Client: The target is the ribonuclease P protein component from Clostridia: MMRFTATLKMNYEFARVYHKGKYAANRYVVVHYLKKKTPGNRLGVSCSRKVKGSVRRNRRKRLLRESYRLLEPGLEQGYDIVLIARDWREDPGCAAVADDIARTMRRIGLMKDRTPRARDDGEGNRDGKQNPAGDNPVL

The starting binder is: NEEEGDEAFAKMVQGVAKFSINIMDEAIEALEKGEEPEDLDEEEIENMTQFLEGEDIYFDLDDEEEKELIEVYKKKLKKVKKLYKEFQ

The predicted pose of the binder on its target:
């Protein structure tokens, strides 16, 4: 269980992320993400439909969760996230999958290591200093 | 439960696709009459397009029923995009 991330549990929660959110694909993973109004992240994991068999699918889901856990402290908060393992032939290992997720997260702006310029103090998780609330919430 | 969740997830995705096809059918009917569709706009067309970009992730393309479902979805989306552009 992650320290800063809850689990997406209901199918409608996954469906919302897929239909209302954005996505980015990389070599080993696809990342779907949806900004939400409440603090914290929620994580769901899945596999490409090309991956057959419950043993193979569950092994990939476990690898995704382990890789996400390594990155979790560095992620922006306030998102519902679905990670999808692509149909790699051989297990790339936790390090390779985590790197793939991190590169993707950085590309889409979900990594905290973005340093604001002097005119913006959104660095870190300061209370009361956030993006404007209620302006253009995700549909 | 991950194993049970995969099958339920697949059925949920198929249901969403079927629902979207019904929306597109109603929109096509309206657009062919020269009327603006009630349940479809540019944002919904974009969402449907994004959903289709994951077809091989969400659908089992070896399953004939799922394969047929996604082909219908593609055909309807292509038609809606054409008619909507002409309507504007």
């Amino acid at each position: 269980m992650m320290r800063f991330t809850a689990t997406l549990k209901m199918n409608y929660e996954f469906a919302r992320v897929y239909h209302k959110g954005k996505y980015a694909a990389n070599r080993y993973v696809v990342v779907h993400y949806l900004k939400k109004k409440t603090p914290g992240n929620r994580l769901g994991v899945s596999c490409s439909r090309k991956v057959k068999g419950s043993v193979r699918r569950n092994r990939r889901k476990r690898l995704l969760r382990e890789s996400y856990r390594l990155l979790e402290p560095g992620l922006e908060q306030g998102y519902d996230i679905v990670l999808i393992a692509r149909d790699w032939r051989e297990d790339p290992g936790c390090a390779a999958v985590a790197d793939d997720i991190a590169r993707t997260m950085r590309r889409i702006g979900l990594m905290k290591d973005r340093t604001p310029r002097a005119r913006d103090d959104g660095e870190g998780n300061r209370d009361g200093k956030q993006n404007p609330a209620g302006d253009n919430p995700v549909l | 439960n991950e194993e049970e969740g995969d099958e339920a997830f697949a059925k949920m995705v198929q249901g969403v696709a079927k629902f979207s096809i019904n929306i597109m059918d109603e929109a096509i009917e309206a657009l062919e009459k020269g009327e603006e569709p009630e349940d479809l706009d540019e944002e919904e067309i974009e969402n449907m397009t994004q959903f289709l970009e994951g077809e091989d992730i969400y659908f089992d393309l070896d399953d004939e029923e799922e394969k047929e479902l996604i082909e219908v979805y593609k055909k309807k989306l292509k038609k809606v995009k054409k008619l909507y552009k002409e309507f504007q």

Consultant: Nothing here comes from an assay; every structure and binding effect is a model's prediction.

Client: Is Q50V+G54L, in the binder's second helix, expected to increase affinity?

Consultant: The starting binder has no reliable placement, so its contacts are unknown. Yes, an increase is expected, making this the incumbent, the design we build on. V50 rests against target Y23, possibly providing a hydrophobic foothold; L54 finds no consistent partner.

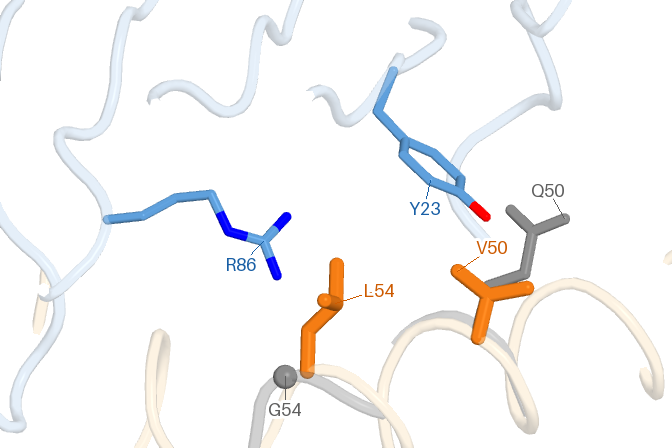
Q50V+G54L near target Y23 and R86, old binder overlaid on the new pose, with old side chains gray, new ones orange and target residues blue. Throughout, dashed lines are the polar contacts of just the one model drawn; some don't hold up in repeat predictions, and the text doesn't count them.

Client: I only have budget for improvements. Does V16I+E66M qualify? In helix 1, V16 contacts target Y18 and H19; in helix 3, E66 salt-bridges target R49.

Consultant: It doesn't; predicted binding goes down. Placement becomes uncertain, perhaps because methionine cannot pair with arginine's charge or the larger isoleucine fits poorly.

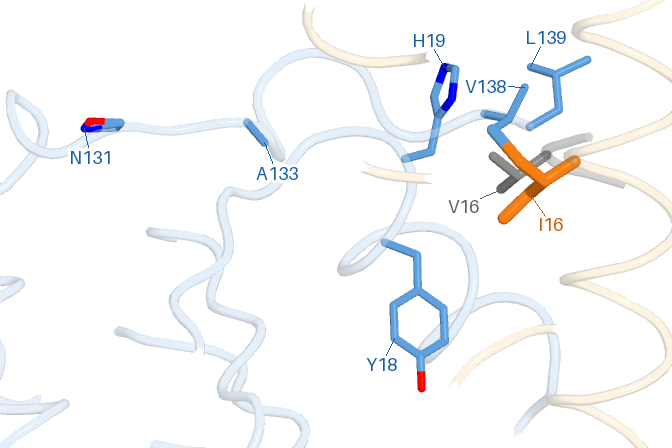
V16I near target Y18 and H19.

Client: Would you keep or drop E3D+L54N? Loop residue E3 grazes target S54, while L54 lacks a partner.

Consultant: Either way; modelled binding hardly shifts, so the incumbent stays. D3 and N54 only brush target S54 and Y23, respectively, suggesting little is at stake in this pose.

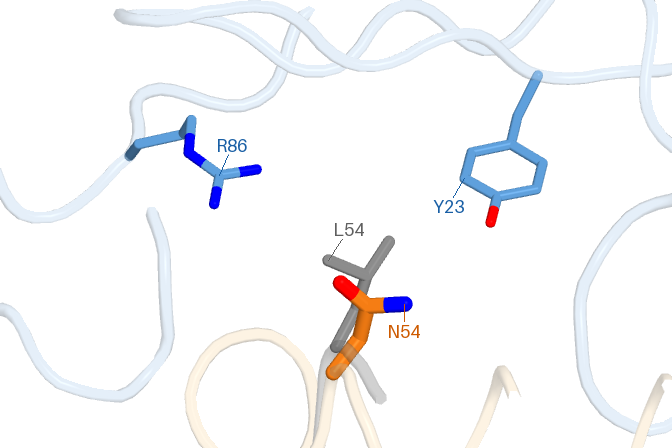
L54N near target Y23 and R86.

Client: Does E43A+N47E+F59A make the binder less effective? In helix 2, E43 skims target Q130 and N47 has no stable contact; loop residue F59 skims target R49.

Consultant: Yes, less effective in the prediction, with no dependable pose. Such faint original contacts don't explain the decline.

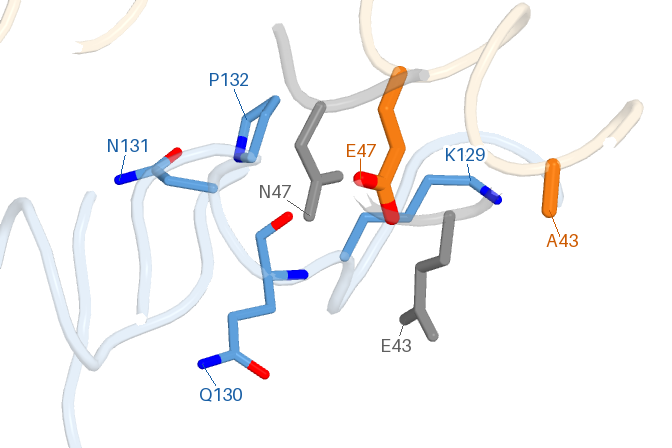
E43A+N47E near target K129, Q130 and N131.

Client: If the incumbent acquires E3K+G15L, which way would binding move? E3 grazes target S54; G15, in helix 1, touches nothing consistently.

Consultant: Downward, the model predicts, and placement is unresolved. Lysine may be unwelcome on this basic target, though the added leucine bulk could also matter.

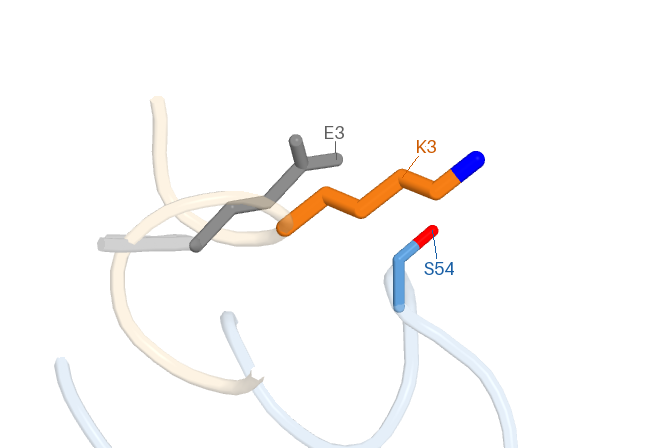
E3K near target S54.

Client: Would E4M+V50N+E53N disrupt binding? V50 leans on target Y23; binder E4, in a loop, and E53, in helix 2, lack steady partners.

Consultant: No, it greatly enhances predicted binding and becomes the incumbent. M4 packs against target N11 and F14, while N50 and N53 hydrogen-bond to target Y23, the former through a backbone contact. The pose shifts: binder E3 replaces E2 in pairing with target R65, and binder F9 and M12 reach target V82 and N11, respectively, though packing on target N58 and I84 is lost. Both nonpolar burial and hydrogen bonding plausibly help, but their shares are inseparable.

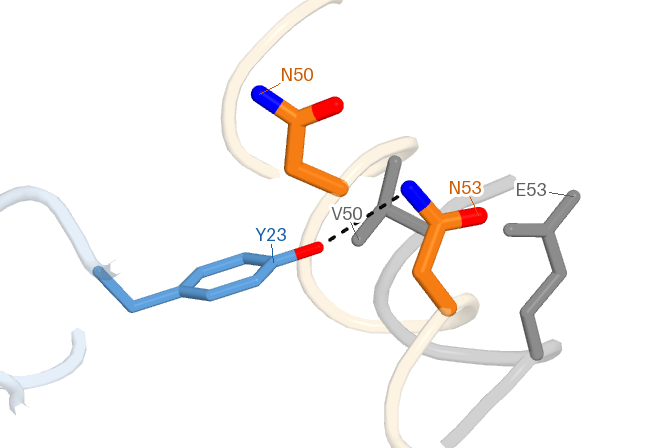
V50N+E53N beside target Y23.

Client: Is E44D+D60L expected to raise affinity? E44, in helix 2, has no regular partner; loop residue D60 salt-bridges target K52.

Consultant: No; a large decrease is expected, with no trustworthy pose. Leucine cannot replace the charge pair, making D60L the likelier culprit.

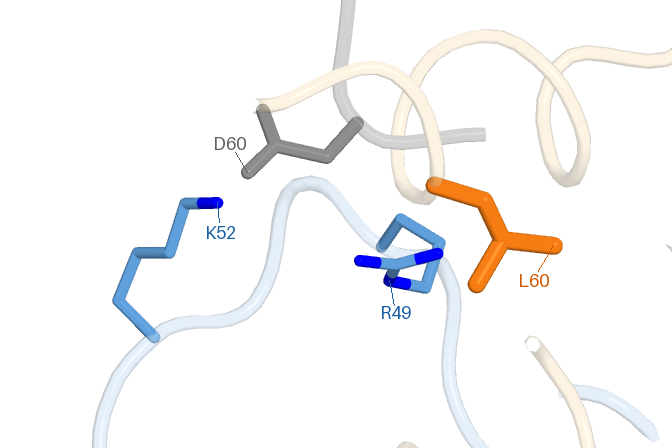
D60L overlaid on the earlier pose, near target R49 and K52.

Client: Does D56L+Y58F, in helix 2, qualify for my budget? D56 salt-bridges target K50; binder Y58 contacts target Y18 and hydrogen-bonds to target H32.

Consultant: It doesn't; computed binding falls sharply. L56 merely brushes the target around K50, and F58 retains target Y18 but loses H32. New contacts elsewhere apparently cannot compensate for removing these polar groups.

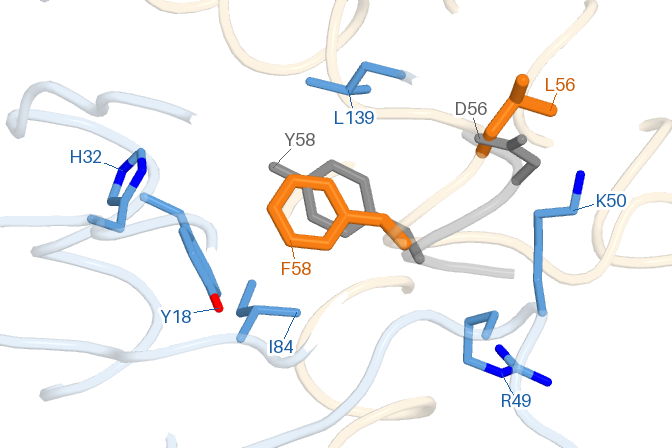
D56L+Y58F near target Y18, H32 and K50.

Client: Keep or drop F9Y+I57L? F9, in helix 1, nestles among target F14, Y18, S46, V82 and I84. In helix 2, I57 contacts target S48 and shares a backbone hydrogen bond with target R49.

Consultant: Drop it; predicted binding suffers. L57 adds target V30 and I84, but Y9 keeps only target F14 and S46, and the hydrogen bonds to target Y23 vanish. Tyrosine's hydroxyl probably suits that largely nonpolar pocket poorly.

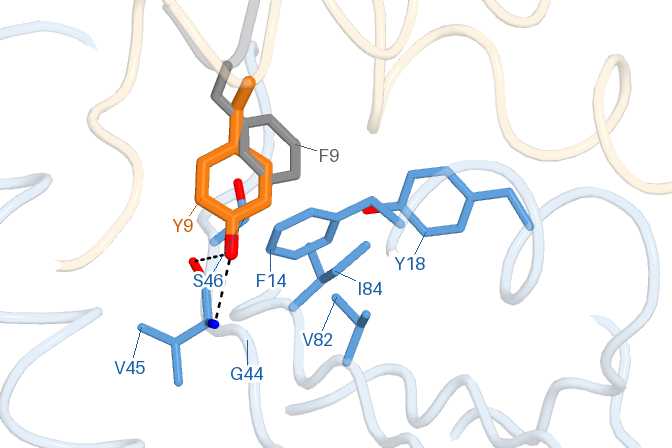
F9Y among target F14, Y18, S46, V82 and I84.

Client: Does N53E+F59L+E66D render the binder less effective? N53 hydrogen-bonds to target Y23; binder F59 grazes target R49, which E66 salt-bridges.

Consultant: Yes, less effective, as modelled. All the replacements preserve those contacts, so the cause is unclear, although binder F9 loses target I84 and binder N50 loses its backbone bond.

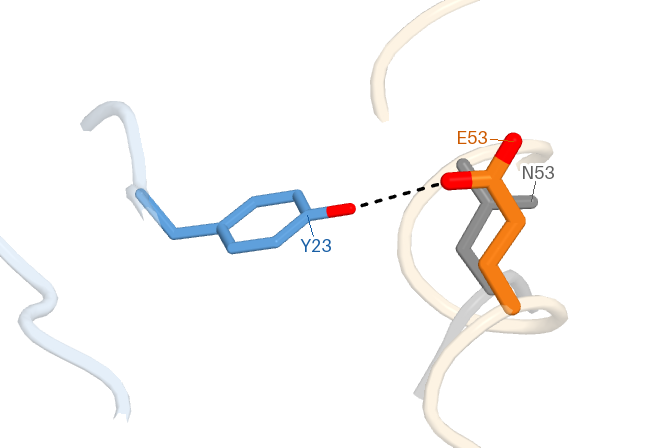
N53E beside target Y23.

Client: Suppose the incumbent acquires I57E+Y58T: where would binding go? I57 meets target S48 and R49; binder Y58 meets target Y18 and H32.

Consultant: Upward, by prediction, giving a new incumbent. E57 keeps the backbone bond, hydrogen-bonds to target S48 and salt-bridges target R86. Binder T58 gains a backbone hydrogen bond with target R49, and binder F51 reaches target Y18. Polar pairing may suit these target loops. The bond to target H32 appears dispensable, which casts suspicion on D56L in the earlier round.

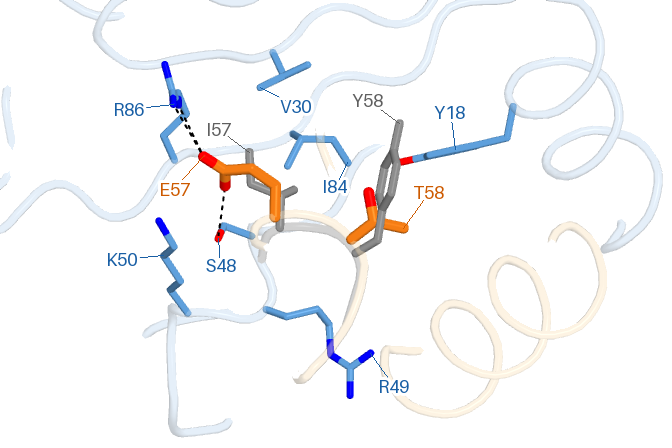
I57E+Y58T near target Y18, S48, R49 and R86.

Client: Should E44Q+E57K increase affinity? E44 now hydrogen-bonds to target H19, and binder E57 engages target S48, R49 and R86.

Consultant: No; a steep decrease is expected, and no convincing arrangement emerges. Lysine would plausibly be repelled by the target's nearby arginines, though E44Q may contribute.

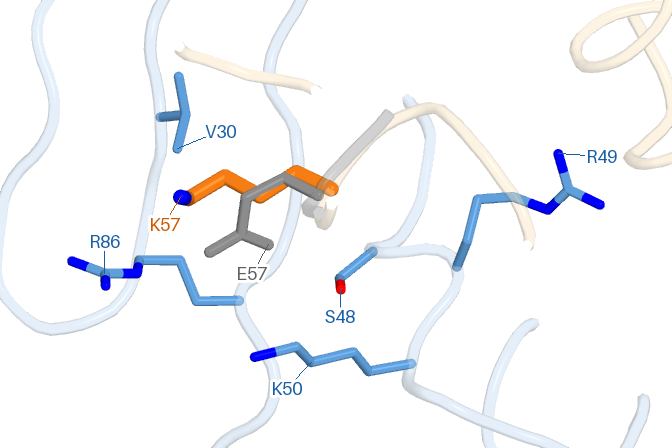
E57K near target S48, R49 and R86.

Client: Does E2D+F9K+N47Y earn a place in my budget? Loop residue E2 skims the target around K9, binder F9 fills its pocket, and binder N47 brushes the target around K20.

Consultant: It doesn't; predicted binding plunges, leaving placement uncertain. Burying lysine's charge in the nonpolar pocket is the likeliest cost.

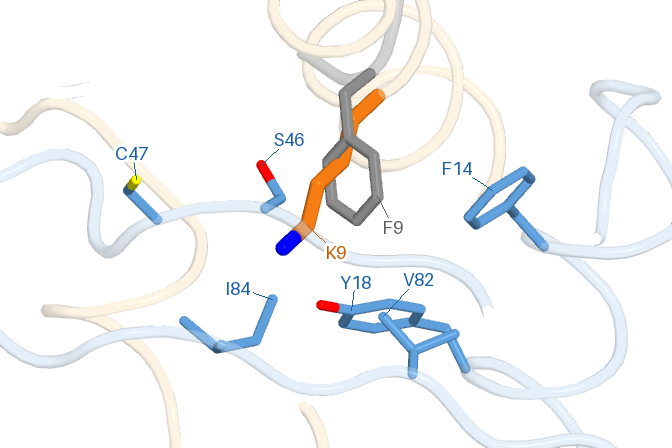
F9K overlaid on the earlier pose, among target F14, Y18 and V82.

Client: Would you keep S20Q+E57I? S20, in helix 1, hardly reaches target H19; binder E57 bonds with target S48, R49 and R86.

Consultant: Keep it; modelled binding improves, and it becomes the incumbent. Q20 packs against and hydrogen-bonds to target H19, while binder V16 regains target Y18. The restored I57 holds target S48 and R49 without the salt bridge, and binder N53 and T58 lose their hydrogen bonds. Glutamine's longer reach may outweigh those losses, but neither substitution appears alone.

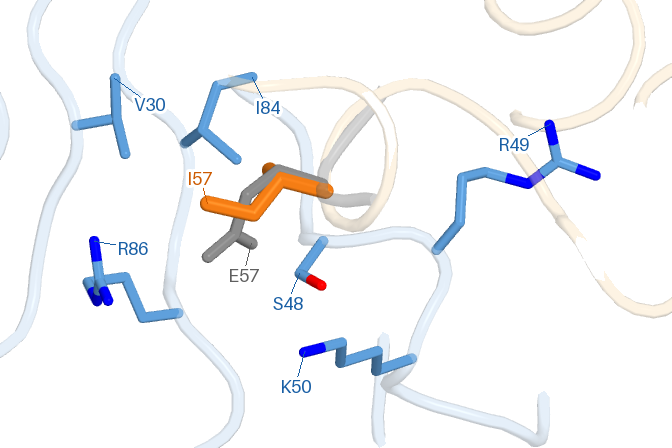
E57I near target S48, R49 and R86.

Client: Does E2R+F9Y leave the binder less effective? E2 grazes target K9; binder F9 contacts target F14, Y18, S46 and V82.

Consultant: Yes, far less effective in the model, with no settled pose. The hydroxyl is again suspect, and arginine may add repulsion from the basic target.

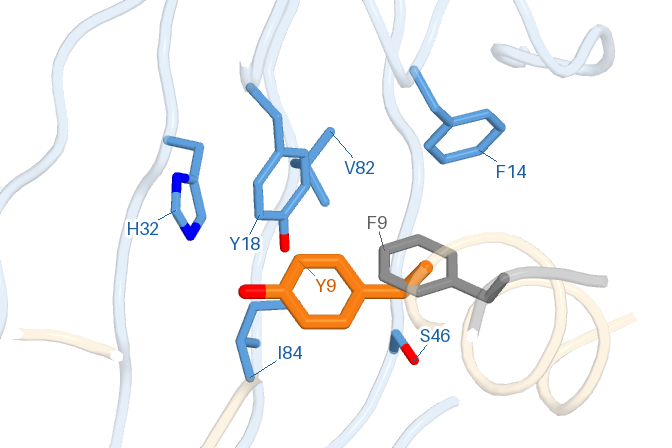
F9Y overlaid on the earlier pose, among target F14, Y18, S46 and V82.

Client: With M4V+L54E, which direction would binding move? M4 lies against target N11 and F14, and binder L54 now against target Y23.

Consultant: Far downward, the model suggests. V4 contacts target K9 and F14 but loses N11; binder E54 keeps target Y23 and salt-bridges target R86. Losing methionine's reach or leucine's nonpolar surface may cost more than that charge pair returns.

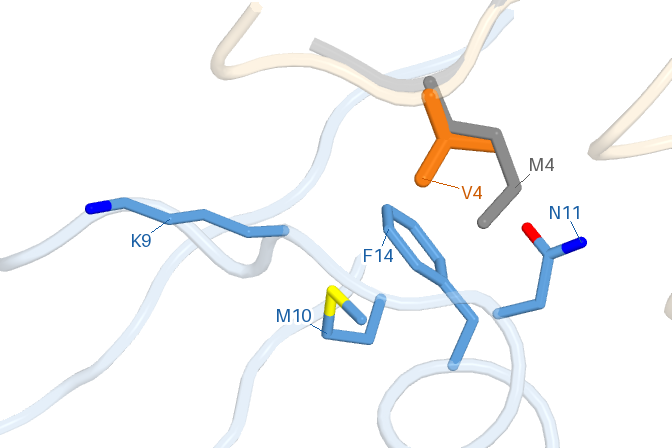
M4V near target K9, N11 and F14.

Client: Would D6W+F9L+I57D disrupt binding? D6, in helix 1, salt-bridges target R57 and K61; binder F9 occupies its pocket, and binder I57 adjoins target S48 and R49.

Consultant: Yes, predicted binding is severely disrupted, with no credible placement. Lost salt bridges and a lost aromatic ring are plausible causes, though blame cannot be apportioned.

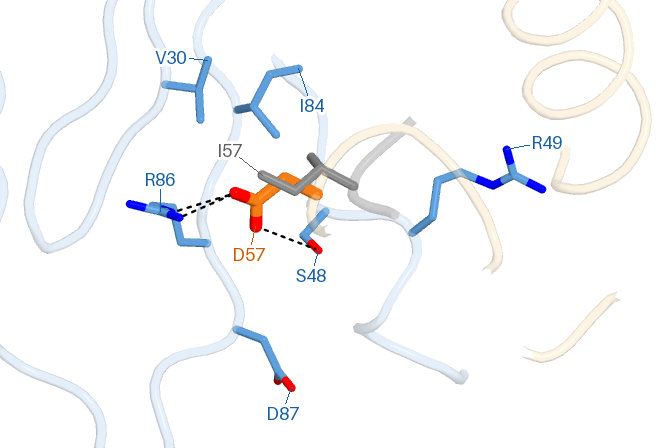
I57D near target S48, R49 and R86.

Client: Is N50Q+N53E expected to increase affinity? N50 rests on target Y23, which binder N53 now only grazes.

Consultant: No; essentially no change is expected, so the incumbent stands. Q50 maintains the packing and E53 hydrogen-bonds to target Y23, suggesting that this bond adds little.

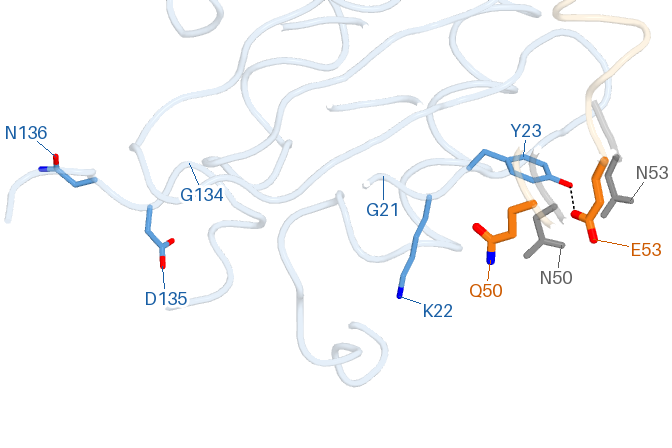
N50Q+N53E near target K22 and Y23.

Client: Which design comes out best?

Consultant: The one accumulating Q50V+G54L, E4M+V50N+E53N, I57E+Y58T and S20Q+E57I. It has a confidently modelled interface and far better predicted binding than the start: NEEMGDEAFAKMVQGVAKFQINIMDEAIEALEKGEEPEDLDEEEIENMTNFLNLEDITFDLDDEEEKELIEVYKKKLKKVKKLYKEFQ

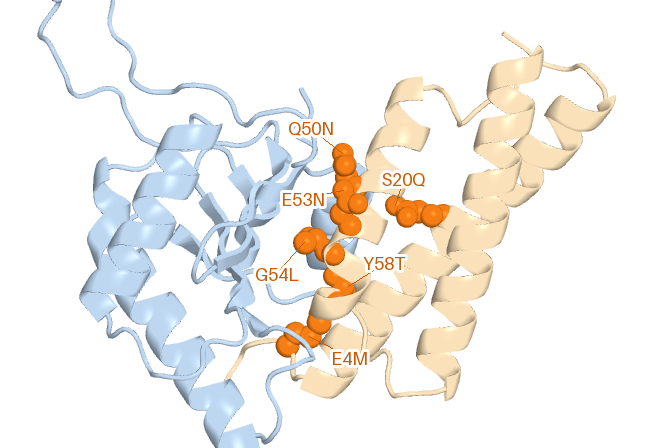
The final complex, target pale blue and binder pale orange, with side chains differing from the start as orange spheres.

Client: What does this target want from a binder?

Consultant: The predictions favor a nonpolar center: binder F9 in the pocket lined by target F14, Y18 and V82, supported by binder M4, M12, V13, V16 and F51. They favor a long polar side chain at binder position 20 for target H19, and packing from binder positions 50 and 54 on target Y23. Around this, binder acids E3, D6, D56, D60 and E66 meet target R65, R57/K61, K50, K52 and R49, respectively. Binder position 57 offers its backbone to target R49 and accommodates isoleucine or glutamate.

Because substitutions come in groups, individual lessons remain inferences. Still, the predictions argue against replacing binder F9, shortening binder M4, trading paired acids for hydrophobic residues, or bringing positive charge near this basic surface.